User: The target is a bacterial DUF302 domain-containing protein: MNQLYVREAQGSVDVTGLRLEAAVQAHKFGVIGVIDLKGKMAEKGVAFDNECRIFEVCNPVRAKQVLTKDMRIATALPCRIAVYEEGGKVKVATLLPTETLRLFAVPELEPVAQEIETEIKAMIDEATRG

The starting antibody Fv is: VH: EVQLVESGGGLVKPGGSLKLSCTASGFTFSDHEMSWVRQTPEKRLEWVAFISTHGTRIYYPDTVKGRFTISRDNAENTLYLQMSSLKSEDTAIYYCARTKHLLFEYWGLGTTLTVSS VL: DIQMTQSPSSLSASLGGRVTITCKASQDVQKALAWYQHKPGKGPRLLIHYASILQPGIPSRFSGSGSGRDYSFSISNLEPEDVATYYCLQVLKGISFGAGTKLELK

This is the structural model for those sequences.
Amino acid sequence: MNQLYVREAQGSVDVTGLRLEAAVQAHKFGVIGVIDLKGKMAEKGVAFDNECRIFEVCNPVRAKQVLTKDMRIATALPCRIAVYEEGGKVKVATLLPTETLRLFAVPELEPVAQEIETEIKAMIDEATRG
Amino acid sequence: EVQLVESGGGLVKPGGSLKLSCTASGFTFSDHEMSWVRQTPEKRLEWVAFISTHGTRIYYPDTVKGRFTISRDNAENTLYLQMSSLKSEDTAIYYCARTKHLLFEYWGLGTTLTVSS
Amino acid sequence: DIQMTQSPSSLSASLGGRVTITCKASQDVQKALAWYQHKPGKGPRLLIHYASILQPGIPSRFSGSGSGRDYSFSISNLEPEDVATYYCLQVLKGISFGAGTKLELK
Repeated sequence: MNQLYVREAQGSVDVTGLRLEAAVQAHKFGVIGVIDLKGKMAEKGVAFDNECRIFEVCNPVRAKQVLTKDMRIATALPCRIAVYEEGGKVKVATLLPTETLRLFAVPELEPVAQEIETEIKAMIDEATRG
Repeated sequence: EVQLVESGGGLVKPGGSLKLSCTASGFTFSDHEMSWVRQTPEKRLEWVAFISTHGTRIYYPDTVKGRFTISRDNAENTLYLQMSSLKSEDTAIYYCARTKHLLFEYWGLGTTLTVSS
Repeated sequence: DIQMTQSPSSLSASLGGRVTITCKASQDVQKALAWYQHKPGKGPRLLIHYASILQPGIPSRFSGSGSGRDYSFSISNLEPEDVATYYCLQVLKGISFGAGTKLELK
């Protein structure tokens, strides 16, 4: 039913981004990219009112585990965590890794997907808690 | 390599105006947020202005709000600080800084503004 | 406004030694705190972010720790290149620097 994990942040988009990167590093993942979607839309002349930043996060060991089983899983990598404004609030969200990996029907990866999901939820909780 | 080169500093009387420029190279300027930070004669560091990648977010401290305007020209890889109603307290070395999550990652060498009678 | 009280204002230490600089915030800054090195004639250099995370390329003899309102920065195995002024910065609410600590070698 719910394929998303969503939490409300306690600070600005900027402070939330700082905390998220720190949490990603603490969980031994890396931030391989940050995409400023509001800025990218403005670059092309498209106005958009809400901040929206996409953090691309990766753990190379985990990436190897899943790709060794099915290279098509590359279409779902890296994991992406969004930090965005909605309804006057800052939120942090991700698609659940267990839901994403289920699309590939590789049941032996379910334990790996659950471990990745646990880590990413913890990162989001650390970036959003008061 | 990241390079930030500030220019436009000088001597100005109180109440005057001056515009600083900062030319960026070695990175995709339009992908990065930028700031101005100054060092006073007392060696204190003070944040002065912030601008997001395309100017959709702009922040100032109360000390300069209404007197200073940050802007950028992404086609020319240039950051600006328009200063007006200058006070002796604005005397400082002004640094251009590439910014991420409000942290100043890379700084230029600075340009000096002196405000005196 | 969050005020940062940085101590000491100056210090002197021997090569190979260890020094510690502190910053105390007027409010909890939730580790949204960084440490900078500034040498005359150059721009400041970001050393540590989020209280304890070293920037890429920064030697491991630099370290940071702390939480809440109380933060520390240390340099071990002091080298001549470490002569500089050091500043803390908080970015949780507004943006404010500590007053700085000038480090000299004996």

Where do they meet?

Expert: The site spans a target helix from Asp14 to Gln25, another carrying Lys38, Gly39 and Glu43, and nearby Asp36, Glu51, Arg53 and Phe55. Target residues have no prefix, H: and L: mark the heavy and light chains, and numbering is sequential along each chain. Every structure and binding outcome here is computed rather than measured.

User: What happens with H:Leu102 to Asp?

Expert: This CDR-H3 leucine rests against Asp14. The change ranks far lower, so the starting design remains the running best. The variant cannot be placed reliably on the target, but a carboxylate beside Asp14 would probably bring repulsion as well as lost packing.

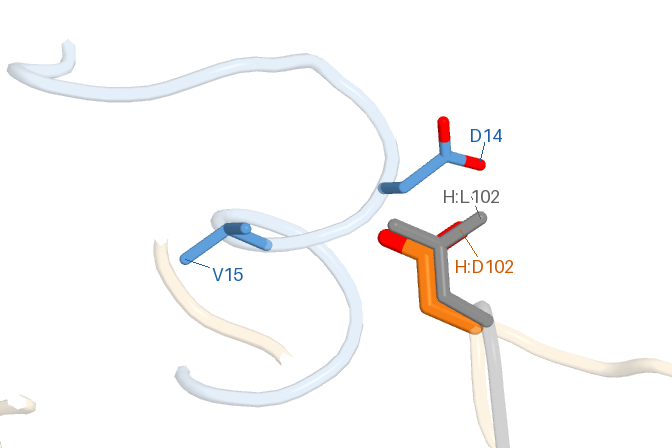
H:Leu102 to Asp is overlaid on the earlier pose near Asp14 and Val15, with the old side chain gray, the new one orange and target residues blue. The close-ups each come from a single predicted structure, whose polar contacts are dashed; the discussion ignores those that don't recur across predictions.

User: And L:Leu92 to Asp?

Expert: The leucine, in CDR-L3, packs against Val15. Aspartate comes out ahead in the prediction and joins the running best. It only grazes Val15, so its contacts do not explain the gain, though its charge may suit nearby Arg19.

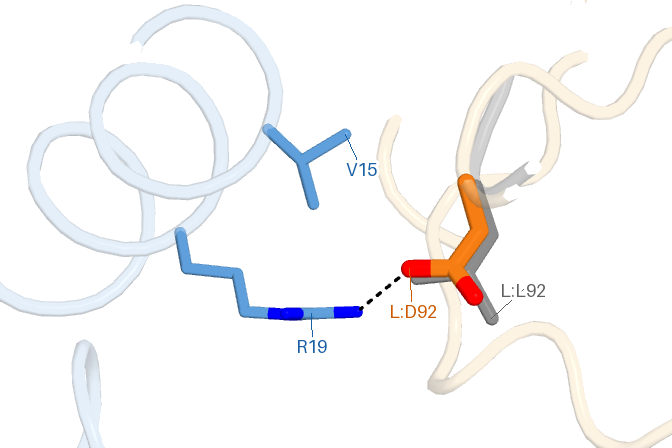
L:Leu92 to Asp is shown with Val15 and Arg19.

User: What about H:His54 to Tyr, H:Thr56 to Ala, H:Arg57 to Ser and L:Val29 to Ile together?

Expert: In CDR-H2, H:His54 touches Gly39 and Glu43, H:Thr56 touches Lys38, and H:Arg57 forms salt bridges with Asp14 and Glu51 while lying near the positive Arg53. L:Val29, in CDR-L1, has no steady contact. The set is predicted to strengthen binding, and all four changes carry forward.

H:Tyr54 meets Glu43, H:Ala56 still meets Lys38, and H:Ser57 hydrogen-bonds to Lys38 and Glu51. L:Ile29 and L:Gln30 gain backbone hydrogen bonds to Arg19, while H:Tyr59 loses its bond to Asp14. Less repulsion from Arg53 may help, but this round cannot assign credit.

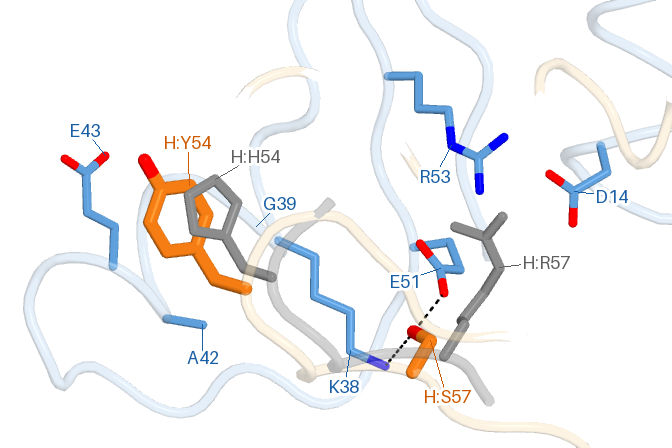
H:His54 to Tyr and H:Arg57 to Ser appear with Asp14, Lys38, Glu43, Glu51 and Arg53.

User: How does H:Ser57 to Gln fare?

Expert: Serine hydrogen-bonds to both Lys38 and Glu51. Glutamine comes out far behind in the prediction and is dropped. It touches both but bonds only to Glu51, and the light chain's two backbone bonds to Arg19 give way to one hydrogen bond from L:Gln30. The longer side chain may shift how the antibody sits.

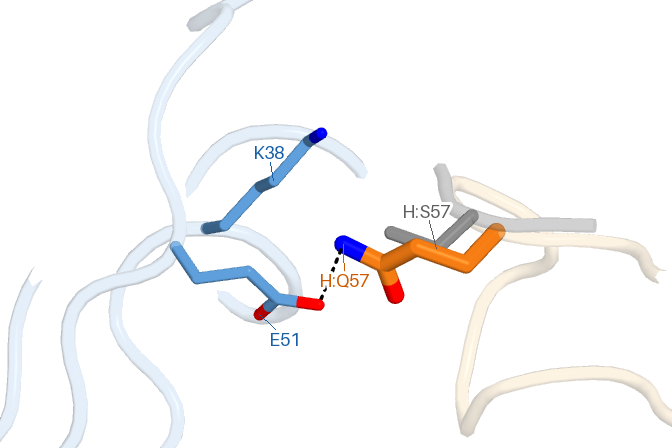
H:Ser57 to Gln is shown beside Lys38 and Glu51.

User: What does H:His101 to Ala do?

Expert: This CDR-H3 histidine nestles against Gly17, Leu18, Glu21 and Phe55, with a hydrogen bond to Glu21. The change is predicted to destabilize the complex greatly, so histidine stays. Alanine merely brushes Asp14. The H:Thr53 bond to Asp36, the H:Lys100 salt bridge to Glu21 and the L:Ile53 contact with Ala22 also vanish, suggesting that the ring anchors the wider interface.

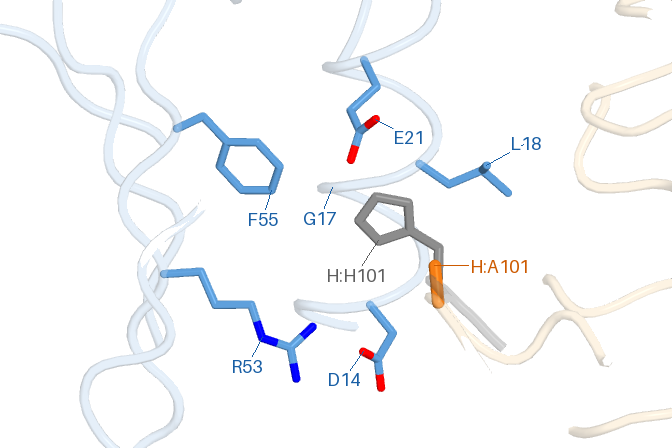
H:His101 to Ala is shown among Gly17, Leu18, Glu21 and Phe55.

User: And L:Gln30 to Asp?

Expert: This CDR-L1 glutamine touches Arg19 and Gly130 and makes a backbone bond to Arg19. The variant ranks about level, leaving the running best unchanged. Aspartate forms a salt bridge with Arg19, which perhaps just offsets the lost backbone bond and Gly130 contact.

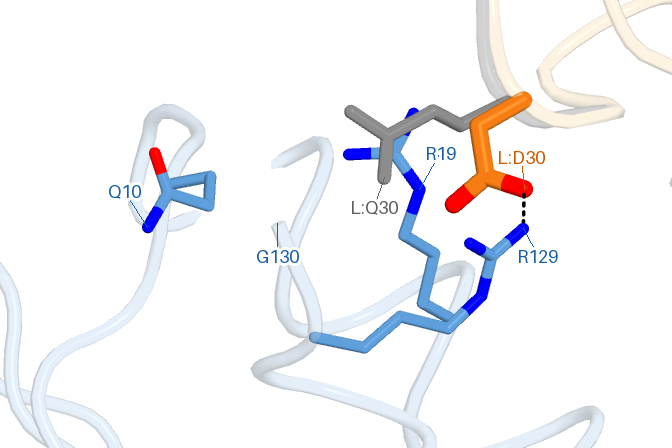
L:Gln30 to Asp appears with Arg19, Arg129 and Gly130.

User: What about L:His49 to Trp?

Expert: This framework histidine scarcely reaches Leu18. Tryptophan is computed to be favorable and enters the running best. It lies against Leu18, Glu21 and Ala22, so the larger ring probably helps by covering helix surface that histidine leaves open.

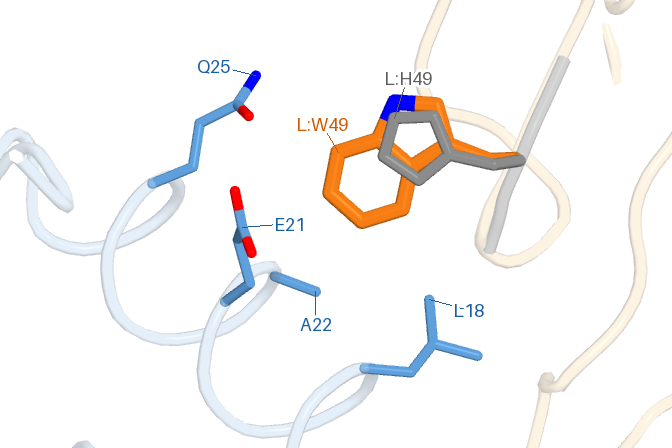
L:His49 to Trp is shown with Leu18, Glu21, Ala22 and Gln25.

User: How about H:Ser57 to Arg, the starting residue?

Expert: Serine still bonds to Lys38 and Glu51. Arginine ranks lower and is not kept. It recovers its salt bridges with Asp14 and Glu51 but again sits near Arg53, and L:Ile29 loses its backbone bond to Arg19. Bulk and repulsion seem to outweigh two salt bridges. As with glutamine, a longer side chain fares worse than serine.

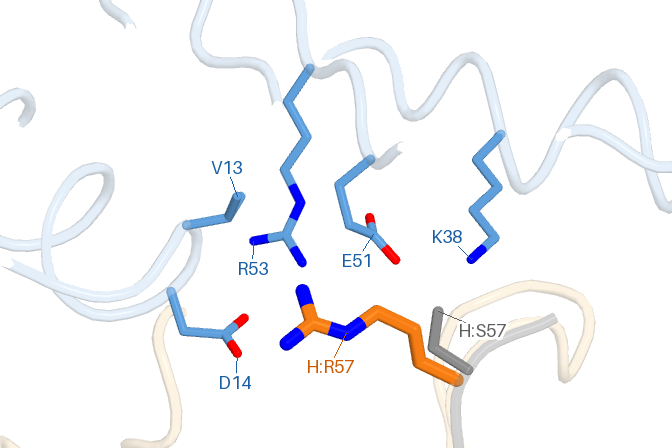
H:Ser57 to Arg is shown with Asp14, Lys38, Glu51 and Arg53.

User: What comes of H:Tyr54 to Glu, H:Ser57 to Thr, L:Ile29 to Lys and L:Tyr50 to Trp?

Expert: In the running best, H:Tyr54 touches Gly39 and Glu43 and hydrogen-bonds to the latter. H:Ser57 bonds to Lys38 and Glu51, L:Ile29 bonds to Arg19, and L:Tyr50, in CDR-L2, rests on Arg19 and Ala22. The combination is predicted to weaken binding sharply and is discarded.

L:Trp50 adds contact with Leu18, but H:Glu54 puts negative charge beside Glu43, H:Thr57 bonds only to Glu51, and both L:Lys29 and L:Gln30 lose hold of Arg19. Any of these might contribute.

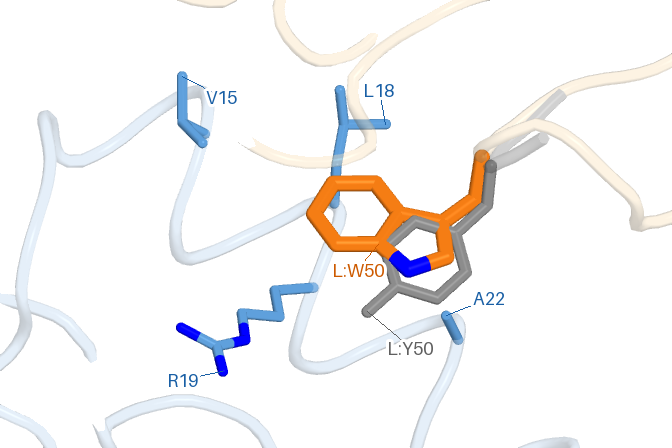
L:Tyr50 to Trp appears with Val15, Leu18, Arg19 and Ala22.

User: And H:Tyr54 to Val, H:His101 to Val, L:Ile29 to Phe and L:Asp92 to Glu?

Expert: H:Tyr54 lies on Gly39 and Glu43, and H:His101 on Gly17, Leu18, Glu21 and Phe55. L:Ile29 bonds to Arg19, with which L:Asp92 now forms a salt bridge. This set ranks far lower, and the running best stands.

H:Val54 keeps the packing, but H:Val101 reaches only Leu18, L:Phe29 has no stable contact, and L:Glu92 touches Val15 instead of pairing with Arg19. Losing the histidine is a plausible cause given the alanine result, though it is not isolated here.

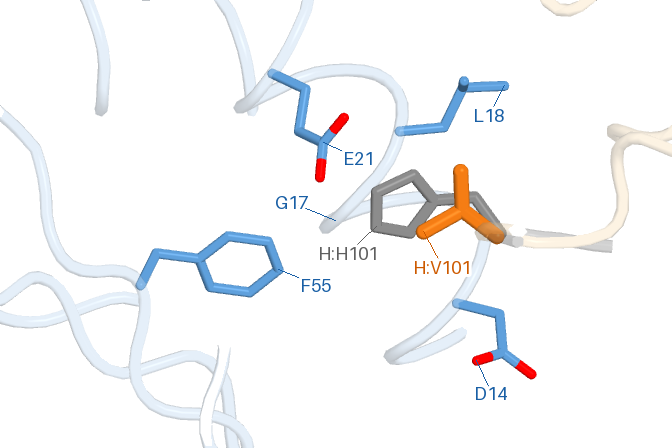
H:His101 to Val is shown among Gly17, Leu18, Glu21 and Phe55.

User: What about H:Tyr54 to His, H:Tyr59 to Gln, H:His101 to Arg and L:Val91 to Pro?

Expert: H:Tyr54 and H:His101 start with those same contacts. H:Tyr59 in CDR-H2 grazes Asp14 and Glu51, and L:Val91 in CDR-L3 grazes Val15 and Leu18. The variant comes out behind in the prediction and is set aside.

H:Arg101 retains much of the packing and forms a salt bridge with Glu21. However, H:His54 touches only Glu43, H:Gln59 and L:Pro91 remain marginal, and H:Thr53 loses its bond to Asp36. The cost cannot be pinned on one change.

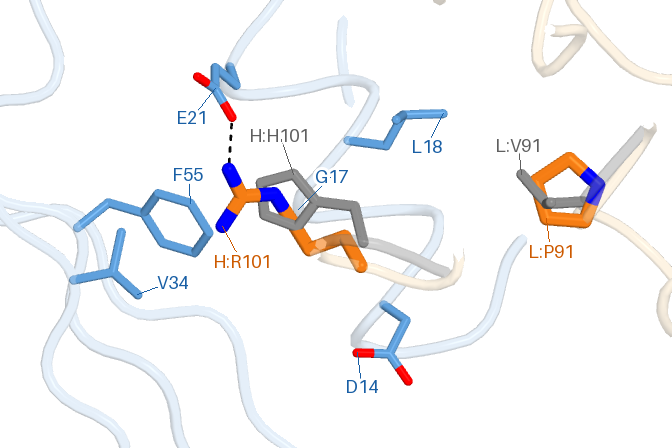
H:His101 to Arg and L:Val91 to Pro appear with Gly17, Leu18, Glu21 and Phe55.

User: How does H:Tyr54 to Asp do alone?

Expert: Tyrosine covers Gly39 and Glu43 and bonds to Glu43. Aspartate is computed to be unfavorable, so tyrosine stays. The new residue touches both and bonds to the Glu43 backbone, but it probably offers too little surface and an unwelcome charge near that glutamate.

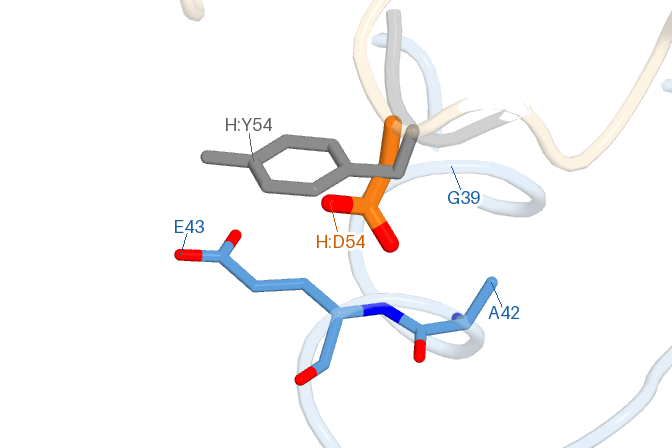
H:Tyr54 to Asp is shown beside Gly39, Ala42 and Glu43.

User: And H:Ala56 to Thr, L:Ala32 to Phe, L:Trp49 to His and L:Asp92 to Trp?

Expert: H:Ala56 meets Lys38, while L:Ala32 in CDR-L1 brushes Val15, Leu18 and Arg19. L:Trp49 covers Leu18, Glu21 and Ala22, and L:Asp92 pairs with Arg19. The set is predicted to destabilize the complex severely and is not adopted. No dependable pose emerges, so crowding by the two large new rings, lost packing and a lost salt bridge are only possible explanations.

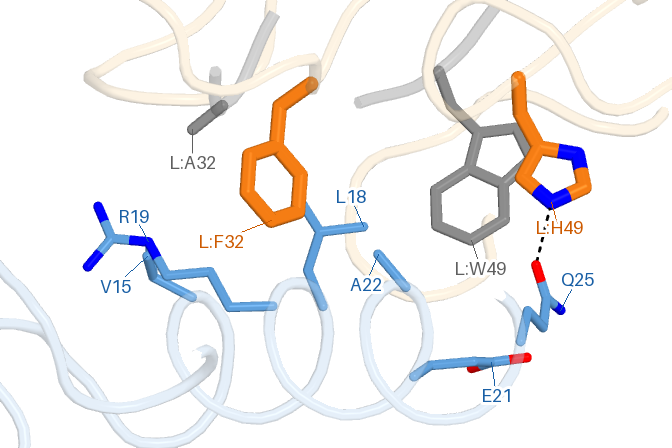
L:Trp49 to His and L:Ala32 to Phe appear with Val15, Leu18, Arg19, Glu21 and Ala22.

User: What does H:Tyr54 to Phe do?

Expert: Tyrosine again has its Gly39 and Glu43 contacts, including the hydrogen bond. The prediction is essentially unchanged, and the running best keeps tyrosine. Phenylalanine preserves the packing without the bond, which suggests that the ring matters more than the hydroxyl.

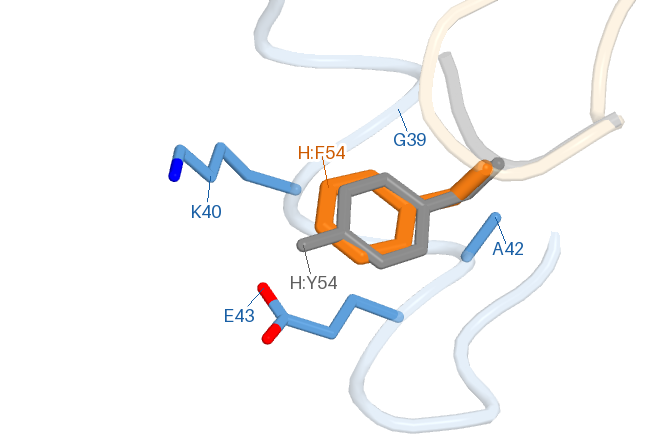
H:Tyr54 to Phe is shown with Gly39, Lys40, Ala42 and Glu43.

User: Which design is best overall?

Expert: It combines H:His54 to Tyr, H:Thr56 to Ala, H:Arg57 to Ser, L:Val29 to Ile, L:His49 to Trp and L:Leu92 to Asp. It ranks far higher than the start and has a confidently predicted interface.

Its sequence is: VH: EVQLVESGGGLVKPGGSLKLSCTASGFTFSDHEMSWVRQTPEKRLEWVAFISTYGASIYYPDTVKGRFTISRDNAENTLYLQMSSLKSEDTAIYYCARTKHLLFEYWGLGTTLTVSS VL: DIQMTQSPSSLSASLGGRVTITCKASQDIQKALAWYQHKPGKGPRLLIWYASILQPGIPSRFSGSGSGRDYSFSISNLEPEDVATYYCLQVDKGISFGAGTKLELK

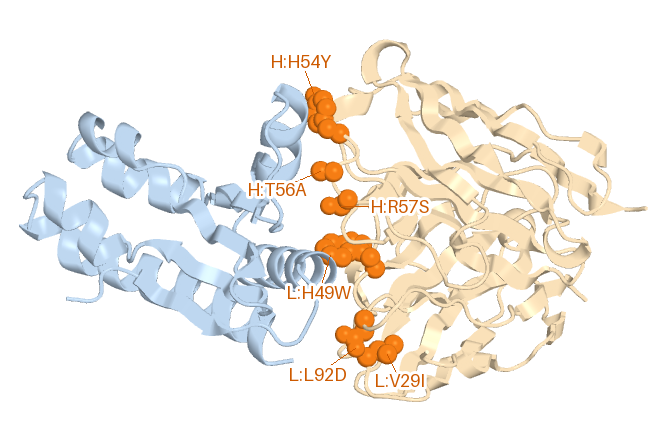
The whole complex shows the target in pale blue, the antibody in pale orange and the changed side chains as orange spheres.

User: What does this target want from a binder?

Expert: The predictions favor H:His101 against Gly17, Leu18, Glu21 and Phe55, with nonpolar H:Leu102 beside Asp14 and the broad ring of L:Trp49 along the same helix. They also favor an aromatic ring at H:54 over Gly39 and Glu43, small polar H:Ser57 by Lys38 and Glu51, and acidic L:Asp92 near Arg19. Modelled salt bridges from H:Glu33 to Arg53 and H:Lys100 to Glu21 accompany these, though neither position is varied.

They disfavor aspartate at H:102 or H:54, where it faces target acids, long side chains at H:57, and shrinking H:His101. An added salt bridge does not ensure a predicted gain, especially when existing contacts are lost along the way.